Designing an antibody Fv against a HicB family antitoxin

The target is a type II toxin-antitoxin system HicB family antitoxin from Desulfovibrionaceae: MRITIQMTQESDLVWRASALELPEVEARGESPQRAAQKVQALALRRLAERLEGDDFVPVLEDIAFDMPYFEPVAER

The starting binder, with heavy (HC) and light (LC) chains each numbered sequentially: VH: EVKLVESGGGLVQPGGSLSLSCAASGFTFSYYDMTWVRQPPGKALEWLALIDNEADGPTTEYSASVKGRFTISRDNSQSILYLQMNALRAEDSATYYCTRESEGSFLLDYWGQGTTLTVSS VL: DIQMTQSPASLSVSVGETVTITCRATKNIDNRLAWYQQKQGRSPQLLVYAASNLEDGVPSRFSGSGSGTQFSLRINSLQSEDFGNYYCQHNYGFRSTFGGGTKLEIK

Modelled complex:
Amino acid sequence: MRITIQMTQESDLVWRASALELPEVEARGESPQRAAQKVQALALRRLAERLEGDDFVPVLEDIAFDMPYFEPVAER
Amino acid sequence: EVKLVESGGGLVQPGGSLSLSCAASGFTFSYYDMTWVRQPPGKALEWLALIDNEADGPTTEYSASVKGRFTISRDNSQSILYLQMNALRAEDSATYYCTRESEGSFLLDYWGQGTTLTVSS
Amino acid sequence: DIQMTQSPASLSVSVGETVTITCRATKNIDNRLAWYQQKQGRSPQLLVYAASNLEDGVPSRFSGSGSGTQFSLRINSLQSEDFGNYYCQHNYGFRSTFGGGTKLEIK
Repeated sequence: MRITIQMTQESDLVWRASALELPEVEARGESPQRAAQKVQALALRRLAERLEGDDFVPVLEDIAFDMPYFEPVAER
Repeated sequence: EVKLVESGGGLVQPGGSLSLSCAASGFTFSYYDMTWVRQPPGKALEWLALIDNEADGPTTEYSASVKGRFTISRDNSQSILYLQMNALRAEDSATYYCTRESEGSFLLDYWGQGTTLTVSS
Repeated sequence: DIQMTQSPASLSVSVGETVTITCRATKNIDNRLAWYQQKQGRSPQLLVYAASNLEDGVPSRFSGSGSGTQFSLRINSLQSEDFGNYYCQHNYGFRSTFGGGTKLEIK
């Protein structure tokens, strides 16, 4: 399953990330990296909830995130 | 079964301090951003402060009306949200609500019953 | 900060009427607008999110619309349980301010 991460900047300090294939999976953070990490965490939790609660969900063989480009973290 | 219970309200003199707490249960507290909202008697809701779910160095935001006087904090191990209120004024008299921000939509989906603060001499 | 201007401040109406409440933002907030209902003596409850989506359990006589800077909540065929206060709130960024509220009273 591929999950496409989309990213927008709402202000200097607010980045919003979303998962195209998972409706209502959004997160925000102070950097694009943090917003991306939060939306990944939420997406994985939503998939876990589907597997735990839905008898008709197929077995997942792989999960991949398609990430937008954003600037590398300046400090290490 | 999500439940938010505020406590710590009461009567305080101007210039005084008070700490509110909010006990959370029925959900994984550390997954959620948390918010304080107040409502003076007969008046509109006022957003006060937000604390995000970052385990280390969480982001906090404050309304201009309370910035520098109020401090939001959280204890994820005990599932408690706090609001430290200093330099209290008469206009801070209100019912204070603890609220949870929904994942993925940033909506105030659960609210406590509120705790009432009165600031008077 | 983004300011939300809500109107009218109050309405006195009868059961069965249709009302519209409006909210205007000082900045384009896309669809990042929610509506809350607060009944007398109770905590607020979410009605509408993303400008037009009804929260689960909200009657279909409620509808939200708008985007950008102008938003509306419409209540068709008012019921006695619909009286109370209504608030809009934006959730654009971290600083999520409320509108001034609309008091809906029974005539």

Every structure and binding effect here is computed rather than measured.

Does HC N53E/E54W strengthen the binder's predicted hold on the target? Yes, it does. In CDR-H2, Asn53 only grazes target Lys38, whereas Glu53 forms a salt bridge with it. Trp54 gives up the bridges Glu54 made to target Arg34 and Lys38, but lies against both and Gln37, plausibly because their long side chains suit a broad ring. HC Asp52, Gly57 and Thr59 also gain polar contacts with Arg34. The mutations carry forward together in the running best.

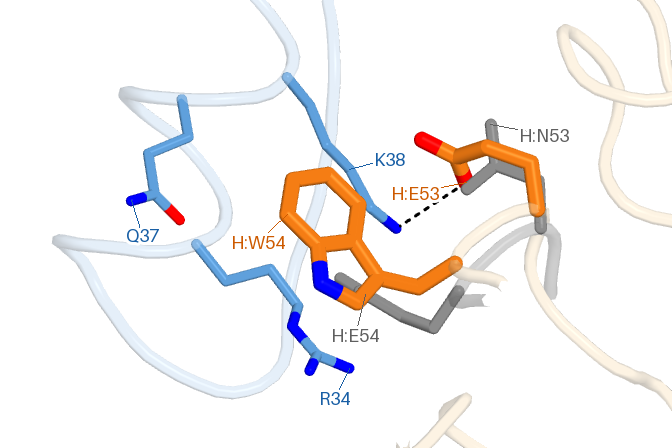
HC N53E/E54W beside target Arg34, Gln37 and Lys38, with old side chains gray, new ones orange and target residues blue. Throughout, dashed lines are the polar contacts of just the one model drawn; the text goes by what most predictions agree on, which may be fewer bonds.

Assume HC G57D and LC Y92W are introduced. Is binding predicted to drop? No, it stays about level. Asp57 loses the glycine's backbone hydrogen bond to target Arg34, while Trp92 in CDR-L3 rests on target Glu10 as tyrosine did. Neither is kept.

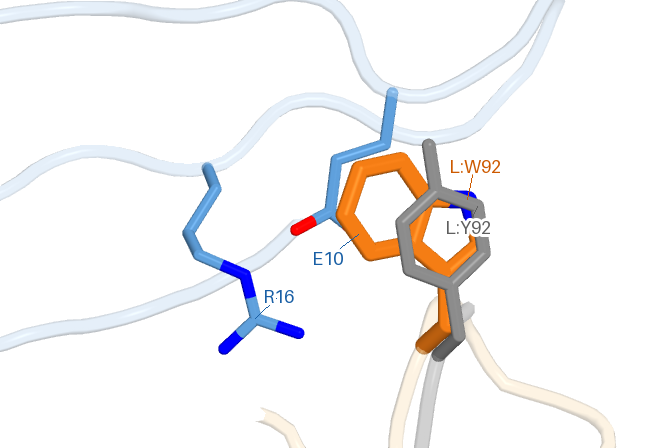
LC Y92W with target Glu10 and Arg16.

Would the HC F106N variant hurt the modelled grip? No, it would improve it. Phe106 in CDR-H3 covers target Glu26, Ala27 and Arg28. Asn106 still touches Arg28 and hydrogen-bonds to target Arg16, and LC Phe94 now reaches target Glu30. A small amide may suit this charged strand surface better than a hydrophobic ring. This becomes the running best.

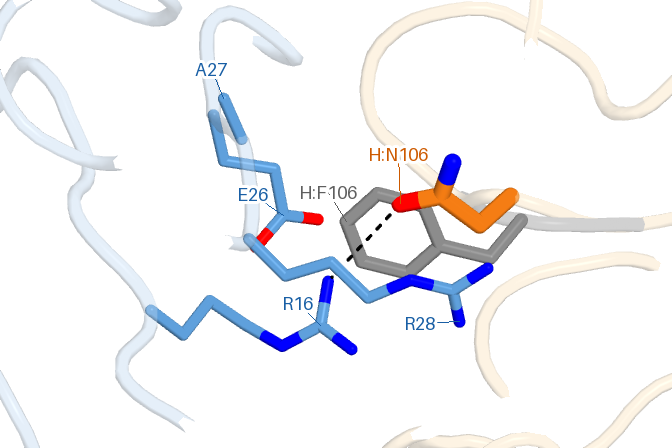
HC F106N with target Arg16, Glu26, Ala27 and Arg28.

Does HC W54G/N106F tighten predicted binding? No, it gets much weaker. Glycine strips away the tryptophan's contact with the target helix, and new salt bridges from HC Glu53 do not compensate. Phe106 also undoes the previous gain, so both mutations probably contribute.

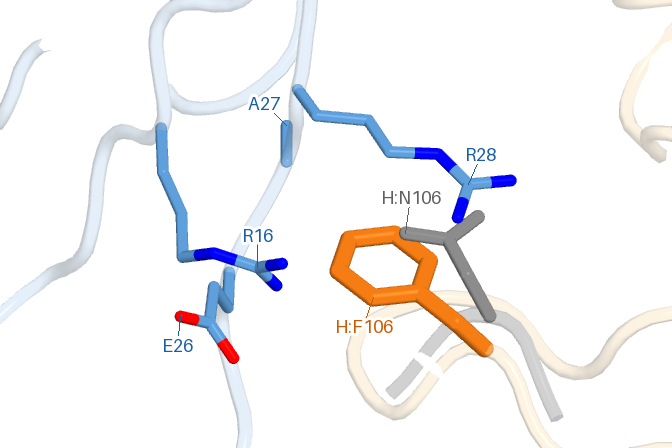
HC N106F with target Arg16, Glu26, Ala27 and Arg28.

Suppose we make HC W54Q and LC R32V. Is binding predicted to fall? Yes, sharply. The variant has no reliable bound structure to inspect. It removes both the ring on the helix and the CDR-L1 salt bridge to target Glu26, and either loss could matter.

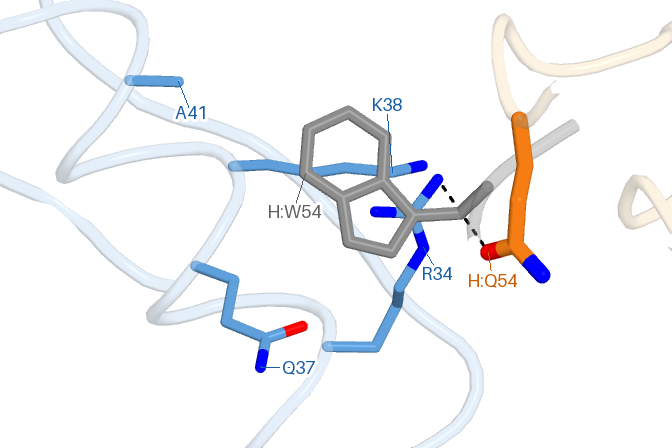
HC W54Q with target Arg34, Gln37, Lys38 and Ala41.

Would HC L50F/G104F loosen the predicted grip? Yes, it would. Both original residues only skim the target. Phe50 presses on target Arg28, and Phe104 on Glu24, Val25, Leu42 and Arg46. However, HC Glu103 now sits near target Glu49, so repulsion or crowding may outweigh the added contact.

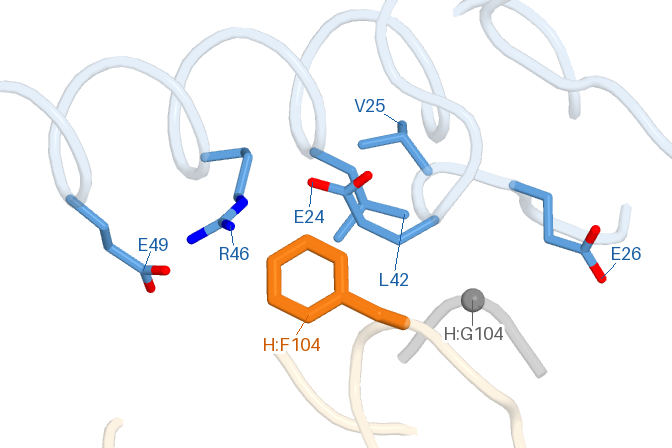
HC G104F with target Glu24, Val25, Glu26, Leu42, Arg46 and Glu49.

Does HC Y31L/N106Q strengthen computed binding? No, it weakens greatly. Leu31 in CDR-H1 leans on target Arg45 as tyrosine did, and Gln106 keeps the hydrogen bond to target Arg16 while adding one to Arg28. These contacts do not explain the loss.

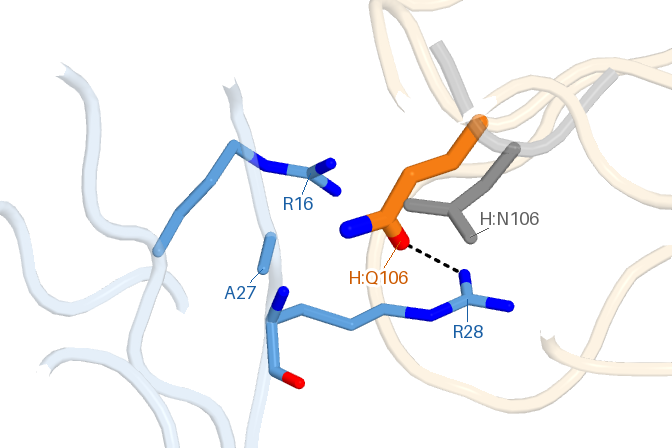
HC N106Q with target Arg16, Ala27 and Arg28.

Assume HC E53N and LC R32K are introduced. Is binding predicted to drop? No, it is predicted to rise. Glu53 has no stable contact in the running best, and the restored asparagine just brushes target Lys38. Lys32, like arginine, bridges to target Glu26 while lying near the like-charged Arg16. The contacts offer no clear reason for the gain. Both mutations join the running best.

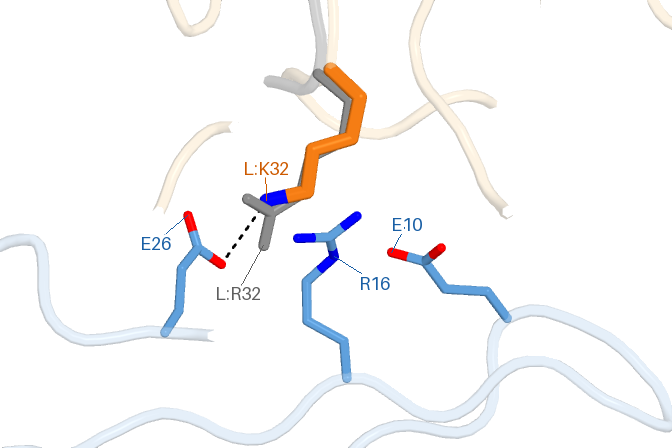
LC R32K with target Glu10, Arg16 and Glu26.

Would HC T59R with LC F94L hurt the modelled grip? Yes, badly. Thr59 in CDR-H2 hydrogen-bonds to target Glu30 and Arg34, while Arg59 forms a salt bridge with Glu30 and loses Arg34. In CDR-L3, Leu94 keeps the phenylalanine's contact with target Val14 and Arg28 but misses Gly29 and Glu30.

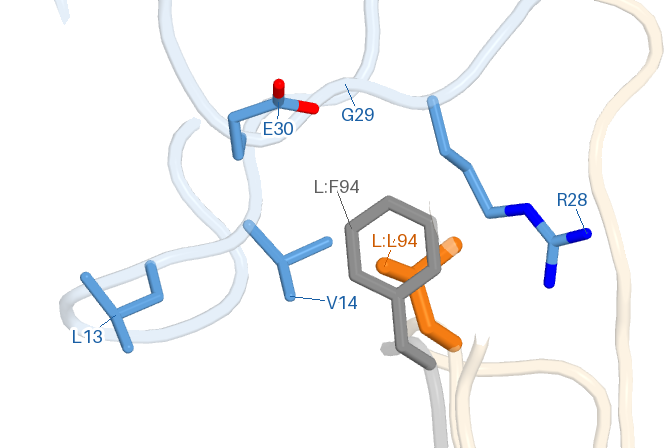
LC F94L with target Leu13, Val14, Arg28, Gly29 and Glu30.

Does HC D52Y improve the predicted hold? No, it becomes far weaker, and no dependable pose emerges. Asp52 forms a salt bridge with target Lys38. Tyrosine cannot supply that charge, and its bulk may not fit.

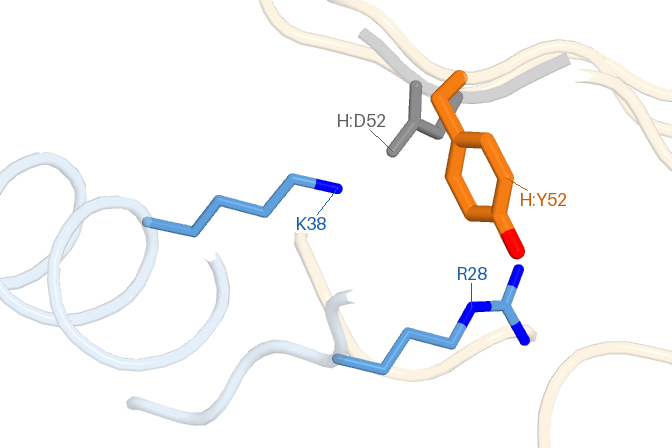
HC D52Y, laid onto the earlier design's pose, with target Arg28 and Lys38.

Suppose HC L50E is introduced. Is binding predicted to fall? Yes, steeply. Where leucine hardly meets target Arg28, Glu50 makes a salt bridge, though LC Phe94 loses target Glu30. Arg28 already pairs with HC Asp33 and Glu101, so burying another acid there may cost more than it returns.

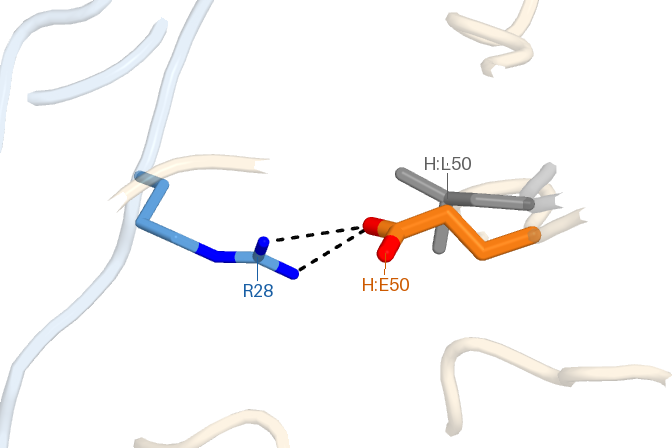
HC L50E with target Arg28.

Would the LC Y92W/F94L variant weaken the computed grip? Yes, it would. Trp92 preserves the tyrosine's packing and hydrogen bond at target Glu10. Leu94 again falls short of target Gly29 and Glu30, making it the likelier cause.

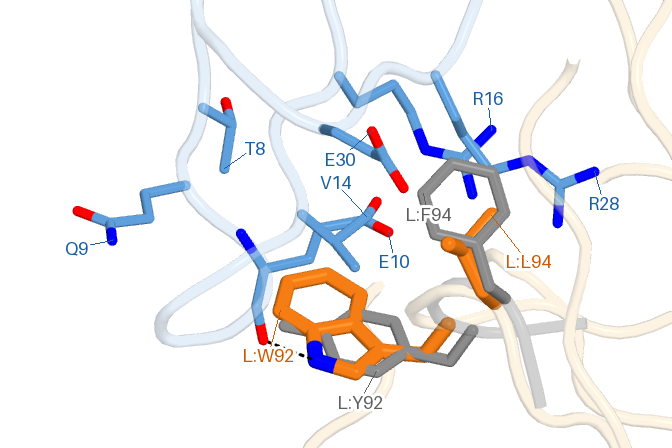
LC Y92W/F94L with target residues including Glu10, Val14, Arg28 and Glu30.

Does HC T59R with LC Y92W strengthen predicted binding? No, it drops a long way. Trp92 loses the hydrogen bond to the backbone of target Glu10. Arg59 pairs with target Glu30, but neither it nor HC Gly57 now bonds to Arg34. Since Y92W appeared in a level variant earlier, suspicion falls on the arginine.

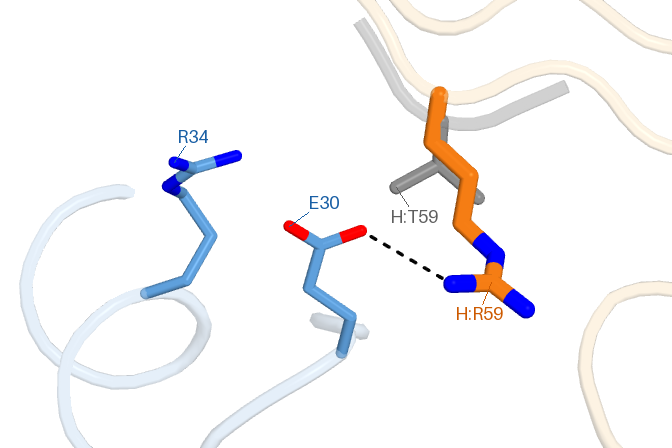
HC T59R with target Glu30 and Arg34.

Assume we introduce HC T59R/N106F. Is binding predicted to drop? Yes, by a wide margin. Phe106 returns to target Glu26 and Ala27, and Arg59 again trades the hydrogen bonds around Arg34 for a bridge to Glu30. Although T59R is never tested alone, its repeated showing suggests that a long positive side chain is unwelcome so near Arg34.

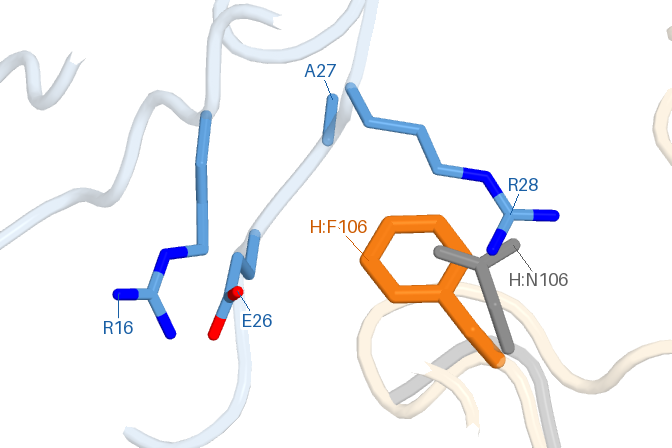
HC N106F with target Arg16, Glu26, Ala27 and Arg28.

Would HC D52L with LC Y49S hurt the modelled grip? Yes, it would weaken it. Leu52 forfeits the bridge to target Lys38, and HC Trp54, Gly57 and Thr59 all lose Arg34, although HC Asn53 gains a hydrogen bond to Lys38. Framework Ser49 gives up only a glancing contact with target Glu24, so the aspartate looks like the greater loss.

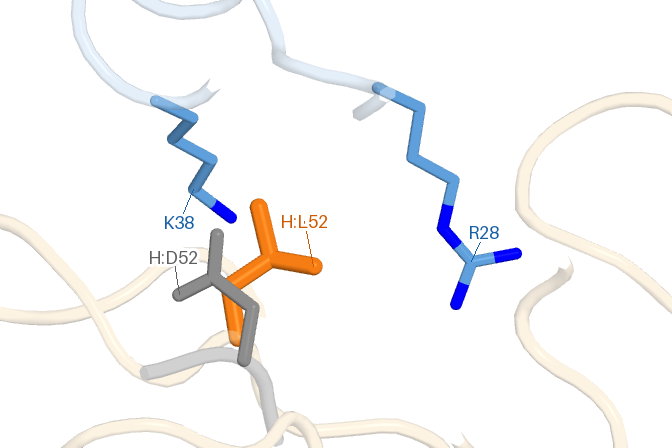
HC D52L with target Arg28 and Lys38.

Does LC F94L alone tighten the predicted hold? No, it gets weaker. Leucine again misses target Gly29 and Glu30, and HC Gly57 loses its bond to target Arg34. The ring's wider reach appears to matter. This loss is milder than when HC T59R accompanied it, which further implicates that arginine.

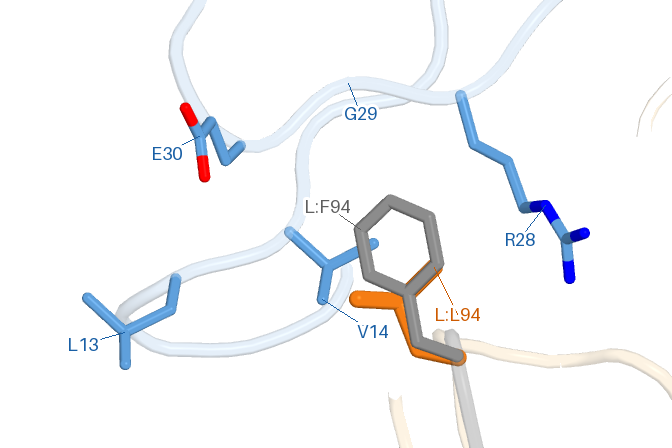
LC F94L with target Leu13, Val14, Arg28, Gly29 and Glu30.

Suppose HC Y31W/D52A is introduced. Is binding predicted to fall? Yes, severely, with no trustworthy pose. The variant enlarges the ring that lay on target Arg45 and removes the acid facing target Lys38. Their effects cannot be separated, but every variant lacking Asp52 has fared worse.

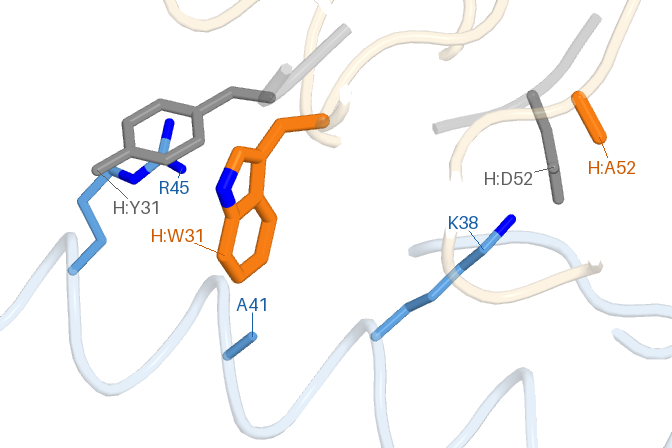
HC Y31W/D52A with target Lys38, Ala41 and Arg45.

The best design overall carries HC E54W/F106N and LC R32K. It is predicted to bind far better than the start, with moderate confidence in its interface: VH: EVKLVESGGGLVQPGGSLSLSCAASGFTFSYYDMTWVRQPPGKALEWLALIDNWADGPTTEYSASVKGRFTISRDNSQSILYLQMNALRAEDSATYYCTRESEGSNLLDYWGQGTTLTVSS VL: DIQMTQSPASLSVSVGETVTITCRATKNIDNKLAWYQQKQGRSPQLLVYAASNLEDGVPSRFSGSGSGTQFSLRINSLQSEDFGNYYCQHNYGFRSTFGGGTKLEIK

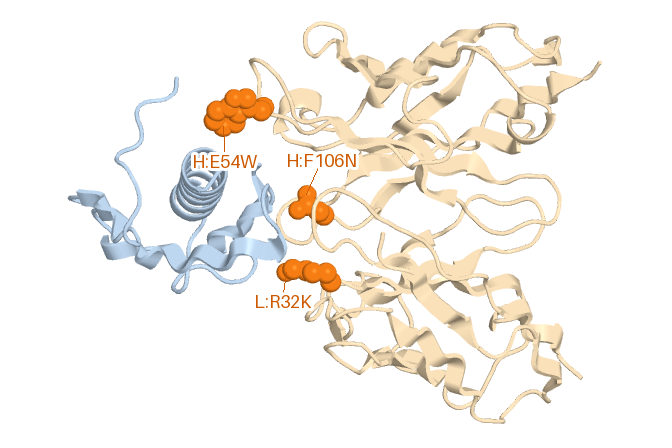
The final complex, with the target pale blue, the binder pale orange and side chains that differ from the start as orange spheres.

What does this target want from a binder? Along its helices, the predictions favor an acid at HC 52 facing Lys38, a broad ring at HC 54 across Arg34, Gln37 and Lys38, and HC Gly57 and Thr59 hydrogen-bonding to Arg34. Along its strands, they favor a small amide at HC 106 beside Arg28 and phenylalanine at LC 94 spanning Val14 and Arg28 through Glu30. LC 32 keeps a positive charge for Glu26, with lysine in the best design.

HC Tyr31 on target Arg45 and LC Tyr92 on target Glu10 remain, though neither is tested alone. So do the unmutated salt bridges from HC Asp33 and Glu101 to target Arg28, and from HC Glu103 to target Arg45 and Arg46.

The predictions argue against replacing HC Asp52 with a neutral residue, shrinking LC Phe94, putting acid at HC 50 or arginine at HC 59, and filling HC 50 and 104 together with rings. On this highly charged surface, an extra salt bridge or more contact does not by itself mean better predicted binding.